Interviewer: How does a nanobody grip a helical surface that mixes greasy side chains with charges of both signs? The target is a hemerythrin-like domain-containing protein from Sphingomonas.

Target: MLTELRDHHAALTRLLDAHRNLCDATPIDYQALRHVRWQVAHVSRKRLAFLADTIFPFAEAHGHVKAAAGLLALRDDAPIYGQILSAFIARWSMEAVAADTIGYASASLAYRRDVDKRLFAEERHLRLLLTEVEWLSAGVFPLSADRMAAAATAF

Starting nanobody: EVQLVESGGGLVKPGGSLRLSCAASGFTFSNYDMAWFRQAPGKEREFVSAITDDGVTFYADSVKGRFTISRDNAKNSLYLQMNSLRAEDTAVYYCAARESRYYGGSPNRPVVWGQGTLVTVSS

Structure prediction before any mutation:
Amino acid sequence: MLTELRDHHAALTRLLDAHRNLCDATPIDYQALRHVRWQVAHVSRKRLAFLADTIFPFAEAHGHVKAAAGLLALRDDAPIYGQILSAFIARWSMEAVAADTIGYASASLAYRRDVDKRLFAEERHLRLLLTEVEWLSAGVFPLSADRMAAAATAF
Amino acid sequence: EVQLVESGGGLVKPGGSLRLSCAASGFTFSNYDMAWFRQAPGKEREFVSAITDDGVTFYADSVKGRFTISRDNAKNSLYLQMNSLRAEDTAVYYCAARESRYYGGSPNRPVVWGQGTLVTVSS
């Protein structure tokens, strides 16, 4: 669960880094930029589906645990983030980008900042929920290997 | 190699206070989440409190507002300040450690347990 979320985050971050480098290039490779924009959208949809199918249902199943509140709040905001991506793409056609490359670079940095905040919150709240859930169930787990070996010797 | 040693248990009157300590060795303490558990006679071991490697705290409802968990990474030590003690707090208290999920994604994160320290709340 946490490893899969980190994999989604890393895939998106790599593409956003590549996108930033293309925006900073002289001259700008607009064909490569269009390609990376499509890849960002694709990876973003895969991440949002993973949240909806796996992460948010896990938080709902543990809605009684204090640490679930952060993920449930992210679930409630999830439709807004999909609309933000769609609106950004609609505002910045490749023609609009070519007409105002400086404005696009600035807008894309603002978008990246919001994405980074969201990715941090996703990982933080999942980590906290997993941590609390695991401690609440640790009292029923067997002793450590060293203690189990000592207990077995005693019998 | 990995060891947790609790101390500070003893006999205390209802309404009193006690501070438990747990000394850790054999691992990088700052990479671990820490917890306190307790086991009363004839009962299952129960969660008391936890603290993450970066200081986020969790408490069982039965101890909220009375107990305070803390850690000192420089001293490799975990603490539990217990105030307003009640007879139902009588138990063996265990220190527990688990590698933080922040530093690893491994599913094999075993809990290391201390030997326990007895706390008796009695008039």

Designer: It has to cover the nonpolar groups while leaving the charges with partners or water. All structures and binding effects here are computed predictions, not measurements. Numbering runs sequentially along each chain, without an antibody scheme.

Interviewer: What does A50M/A96W do?

Designer: Predicted affinity is far lower. The binder's Ala50 in CDR2 and Ala96 in CDR3 both lie against target Trp135, and the mutant cannot be placed reliably. Larger side chains probably crowd the space this indole ring occupies.

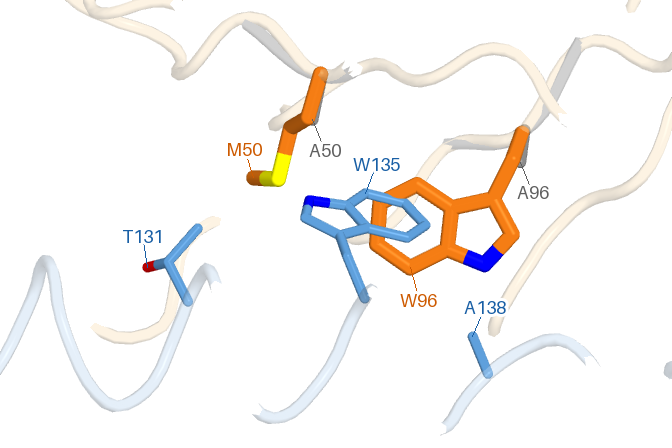
A50M/A96W laid onto the earlier pose near target Trp135, with old side chains gray, new ones orange and target residues blue. Throughout, dashed lines are the polar contacts of just the one model drawn; the description keeps to bonds found in a majority of the models.

Interviewer: And R98A/R101Y, in CDR3?

Designer: It is predicted to bind worse than the start. Both arginines form salt bridges with target Glu134. Ala98 still touches target Trp135, and Tyr101 hydrogen-bonds to Glu134, but both bridges go and the pose shifts. A neutral hydrogen bond may be poor compensation.

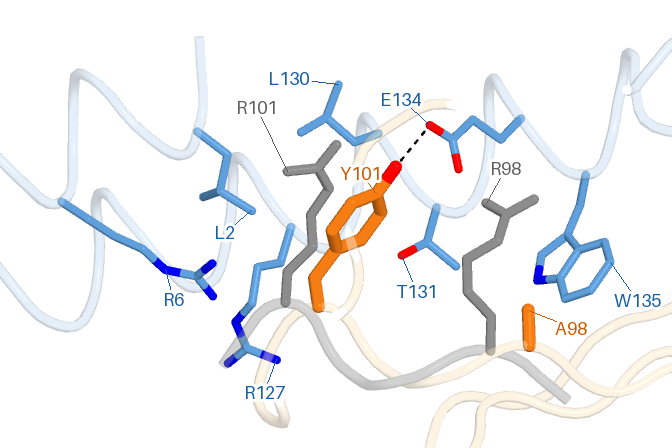
R98A/R101Y with target Leu2, Arg127, Glu134 and Trp135.

Interviewer: What about T57D/F58Y, in CDR2?

Designer: Expect a much weaker binder. Originally Thr57 grazes target Lys66, while Phe58 rests on target Leu128 and Glu132. The mutant has no dependable pose, so contacts cannot tell us which swap matters.

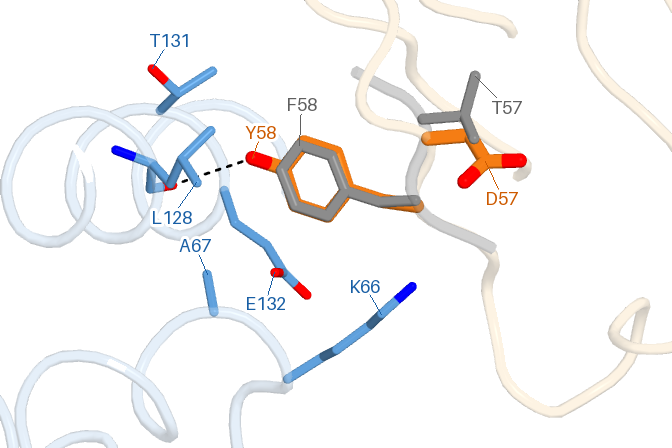
T57D/F58Y beside target Lys66, Leu128 and Glu132.

Interviewer: How does R101M/G104T fare?

Designer: Predicted affinity is higher, making this the best design so far. In CDR3, Met101 gives up the bridge to target Glu134 but keeps contact with Leu2, Arg127 and Leu130, a patch that plausibly suits an uncharged chain. Thr104 brushes target Arg6, where glycine had no steady partner, and binder Arg98 gains packing against Glu134.

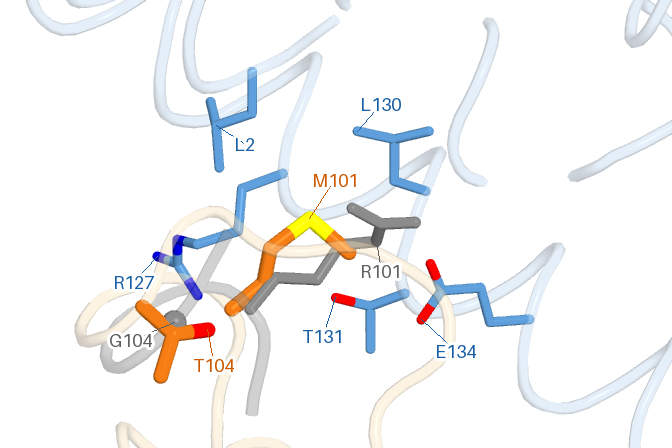
R101M/G104T with target Leu2, Arg127, Leu130 and Glu134.

Interviewer: What if G105S/V111I is added?

Designer: That is predicted to improve binding, and both CDR3 swaps carry forward. Ile111 meets target Trp135 as valine did, perhaps filling the space better. Ser105 trades glycine's backbone hydrogen bond to target Thr3 for light contact with Thr3 and Arg6. Binder Met101 takes over a backbone hydrogen bond to Arg6 from its neighbour Tyr102 and also reaches target Glu134. Neither swap can be credited alone.

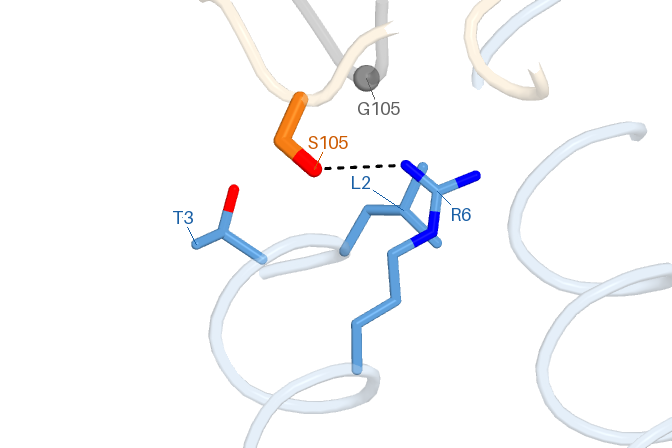
G105S near target Leu2, Thr3 and Arg6.

Interviewer: And F58H/R109K?

Designer: It is predicted to bind far worse, with no trustworthy pose. In the best design so far, Phe58 leans on target Glu132, and Arg109 in CDR3 pairs with target Glu134. Histidine is more polar and lysine lacks arginine's broad, forked tip; either could matter.

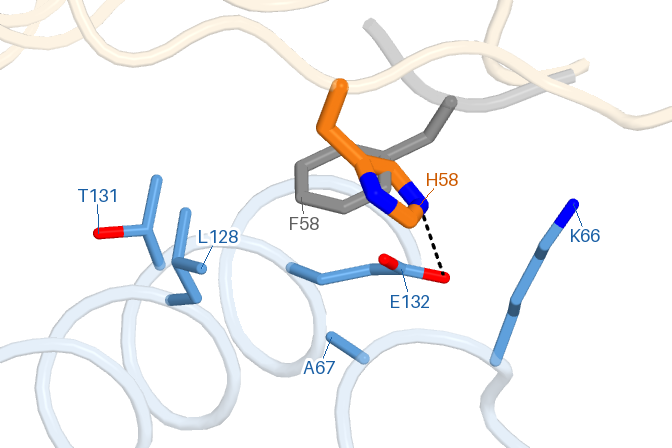
F58H beside target Leu128 and Glu132.

Interviewer: What happens with D33W/F58K?

Designer: Predicted affinity is much lower, and the placement is uncertain. Asp33 in CDR1 borders target Trp135, where a second tryptophan may not fit comfortably. Lys58 also removes the ring lying against target Glu132.

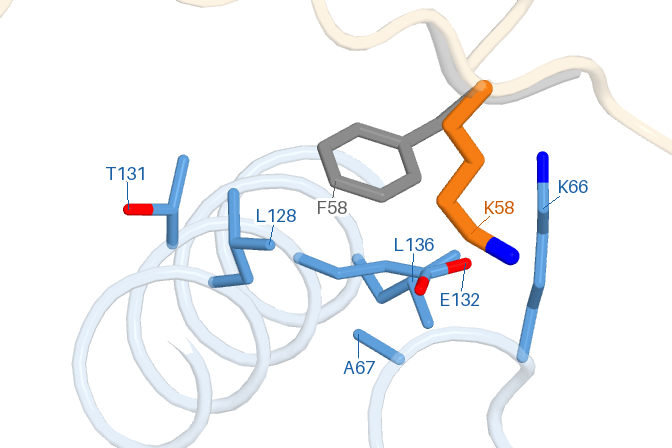
F58K laid onto the earlier pose near target Lys66 and Glu132.

Interviewer: How about M101Y/S105G?

Designer: This mutant is expected to be a weaker binder. Tyr101 keeps methionine's packing partners and hydrogen-bonds to target Glu134, but loses the backbone bond to Arg6, while Gly105 loses serine's light contacts. Binder Asp53 and Asp54 gain salt bridges to target Arg127, yet binder Thr57 loses a backbone bond to target Lys66. The losses apparently outweigh the gains.

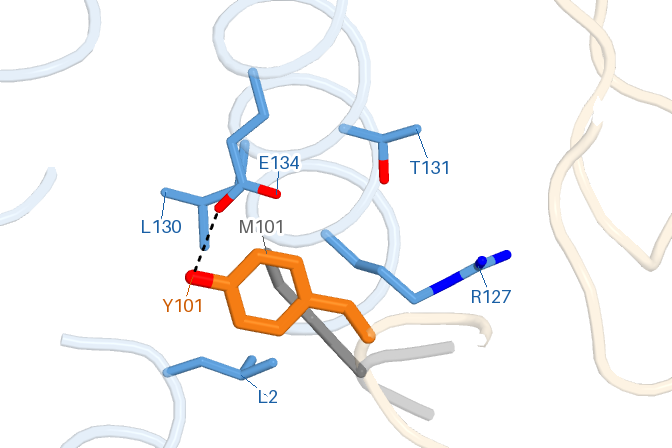
M101Y among target Leu2, Arg127, Leu130 and Glu134.

Interviewer: And R98T/Y102I?

Designer: It is predicted to impair binding. Ile102 contacts target Arg127 as tyrosine did. Thr98 keeps target Trp135 but loses both packing and charge pairing with Glu134, the likelier cause.

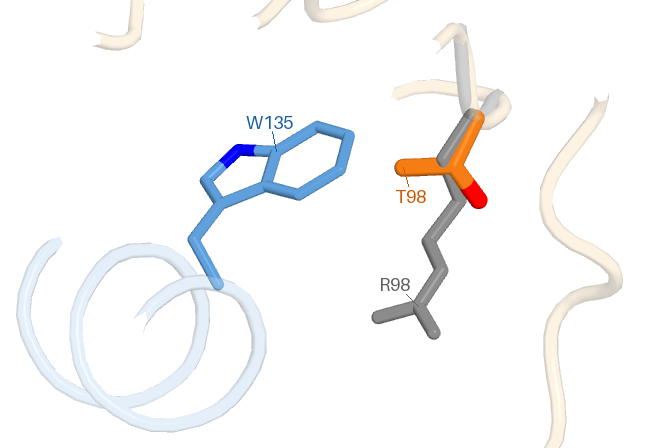
R98T near target Trp135, with the old binder laid onto the new pose.

Interviewer: What does M101L/Y102R give?

Designer: It is predicted to bind better and becomes the best design so far. Leu101 retains target Leu2, Arg127, Leu130 and the backbone bond to Arg6, though not Glu134. Arg102 still lies against Arg127, now bringing like charges together, and binder Asp54 loses a bridge to target Arg124. These contacts do not explain the gain.

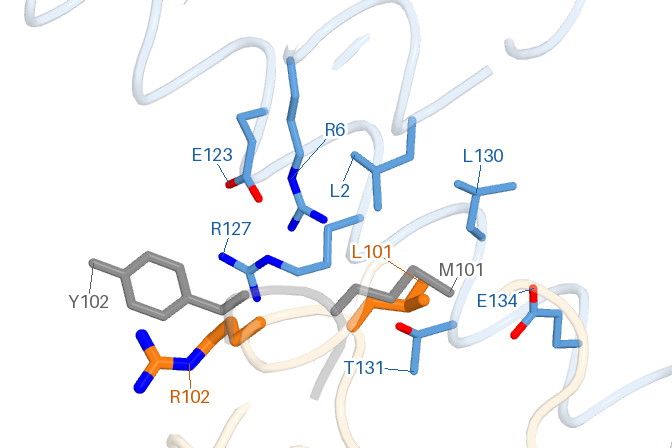
M101L/Y102R with target Leu2, Arg6, Glu123, Arg127 and Leu130.

Interviewer: From there, T52R/T104E?

Designer: Predicted affinity is far lower. Thr52 in CDR2 skims target Leu128 and Thr131; Arg52 presses on Thr131 and puts another positive charge near Arg127. Glu104, like threonine, makes only glancing contact. Some contacts appear elsewhere, but binder Val56 leaves target Leu128 and binder Thr57 loses its backbone bond. Repulsion or crowding may be unsettling CDR2.

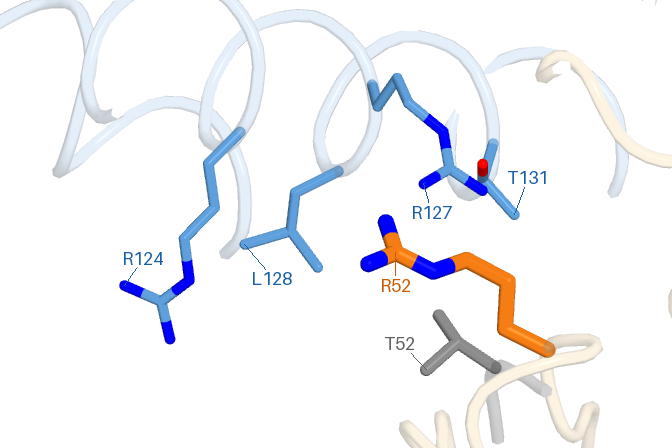
T52R near target Arg127, Leu128 and Thr131.

Interviewer: What about A50L/F58K?

Designer: It is predicted to bind worse. Leu50 still touches target Trp135, but the binder's framework Phe47 no longer does, suggesting that the extra bulk displaces it. Lys58 adds a salt bridge to the existing contact with target Glu132, while approaching the target's positive Lys66.

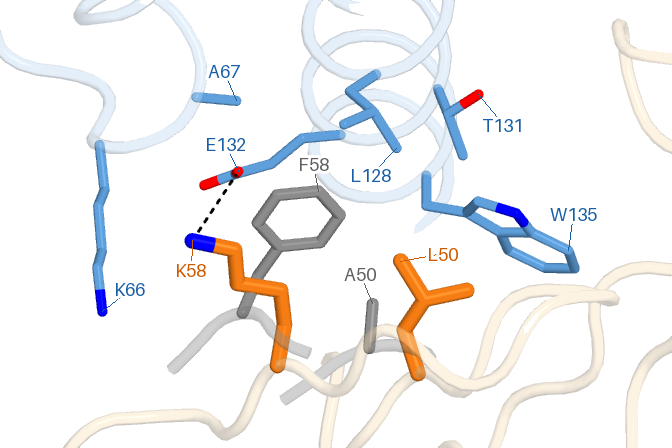
A50L/F58K with target Lys66, Glu132 and Trp135.

Interviewer: And R98K/L101Y?

Designer: Predicted affinity is about the same, so the best design so far stays. Lys98 preserves the bridge to target Glu134 and the contact with Trp135. Tyr101 keeps leucine's contacts, including the backbone bond to target Arg6, and adds packing and a hydrogen bond with Glu134. Both seem tolerated, although opposing effects could cancel.

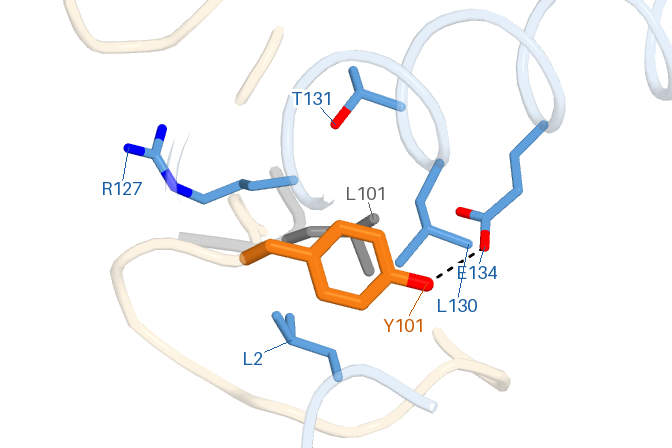
L101Y among target Leu2, Arg127, Leu130 and Glu134.

Interviewer: How does D33Y/A96I do?

Designer: It is expected to be a far weaker binder, and no convincing pose emerges. Asp33 and Ala96 both line the space for target Trp135, so enlarging them may shut the ring out.

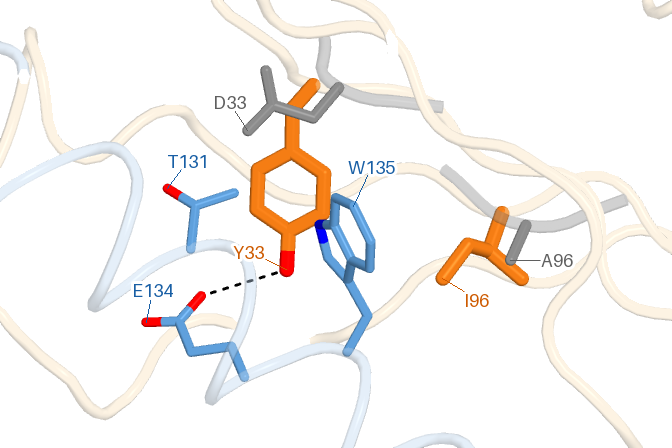
D33Y/A96I around target Thr131, Glu134 and Trp135.

Interviewer: What of L101I/R109Y?

Designer: That is predicted to impair binding greatly. Ile101 keeps leucine's partners, whereas Tyr109 loses the bridge to target Glu134 and finds no steady replacement. The pose moves, and binder Thr57 and Ser105 lose hydrogen bonds. Losing Arg109 is the likelier cause, though it is not isolated.

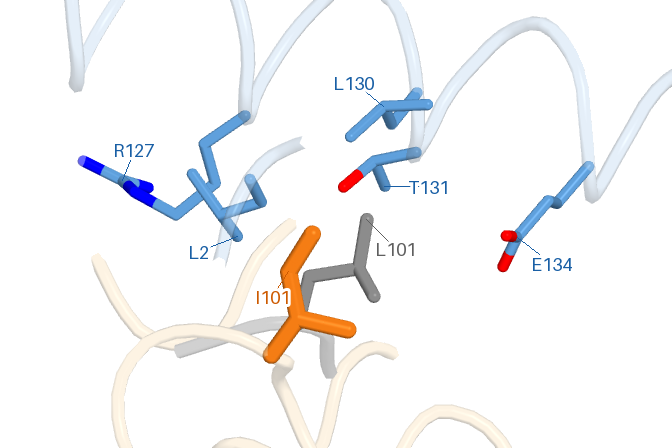
L101I beside target Leu2, Arg127 and Leu130.

Interviewer: And D33W/A97V?

Designer: Predicted affinity is much lower. Trp33 keeps target Trp135 and adds Thr131, while Val97 in CDR3 loses alanine's faint touch on Trp135. Strain from added bulk is possible, but the contacts leave so large a drop unexplained.

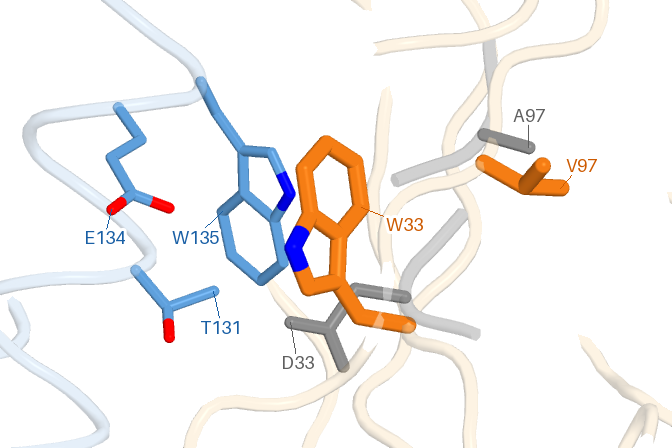
D33W/A97V with target Thr131, Glu134 and Trp135.

Interviewer: Which design is best overall?

Designer: The one carrying R101L/Y102R/G104T/G105S/V111I. It is predicted to bind far better than the start, with a confidently modelled interface.

Its sequence: EVQLVESGGGLVKPGGSLRLSCAASGFTFSNYDMAWFRQAPGKEREFVSAITDDGVTFYADSVKGRFTISRDNAKNSLYLQMNSLRAEDTAVYYCAARESLRYTSSPNRPIVWGQGTLVTVSS

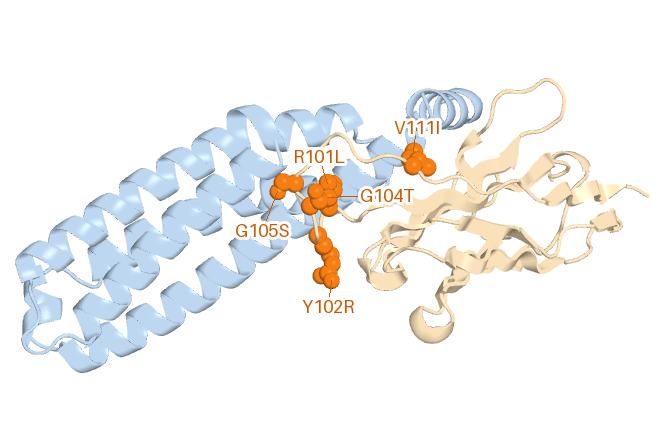
The whole final complex, with the target pale blue, the binder pale orange and side chains that differ from the start as orange spheres.

Interviewer: So what does this target want from a binder?

Designer: The predictions favor a snug pocket for target Trp135, made from the binder's small Asp33, Ala35, Ala50 and Ala96, aromatic Phe37 and Phe47, and aliphatic Ile111. For target Glu134 they favor two positive partners, Arg109 and either arginine or perhaps lysine at 98.

At binder position 101 they favor an uncharged chain such as leucine against target Leu2, Arg127 and Leu130, with its backbone and binder Ser105 hydrogen-bonding to target Arg6. In CDR2, they favor keeping Val56, Thr57 and Phe58 against target Leu128, Lys66 and Glu132, respectively.

They disfavor bulk at binder positions 33, 50 and 96, losing the charge at 98 or 109, more polar replacements for Phe58, and arginine at 52. Since every mutant pairs two swaps, each single-position preference remains an inference.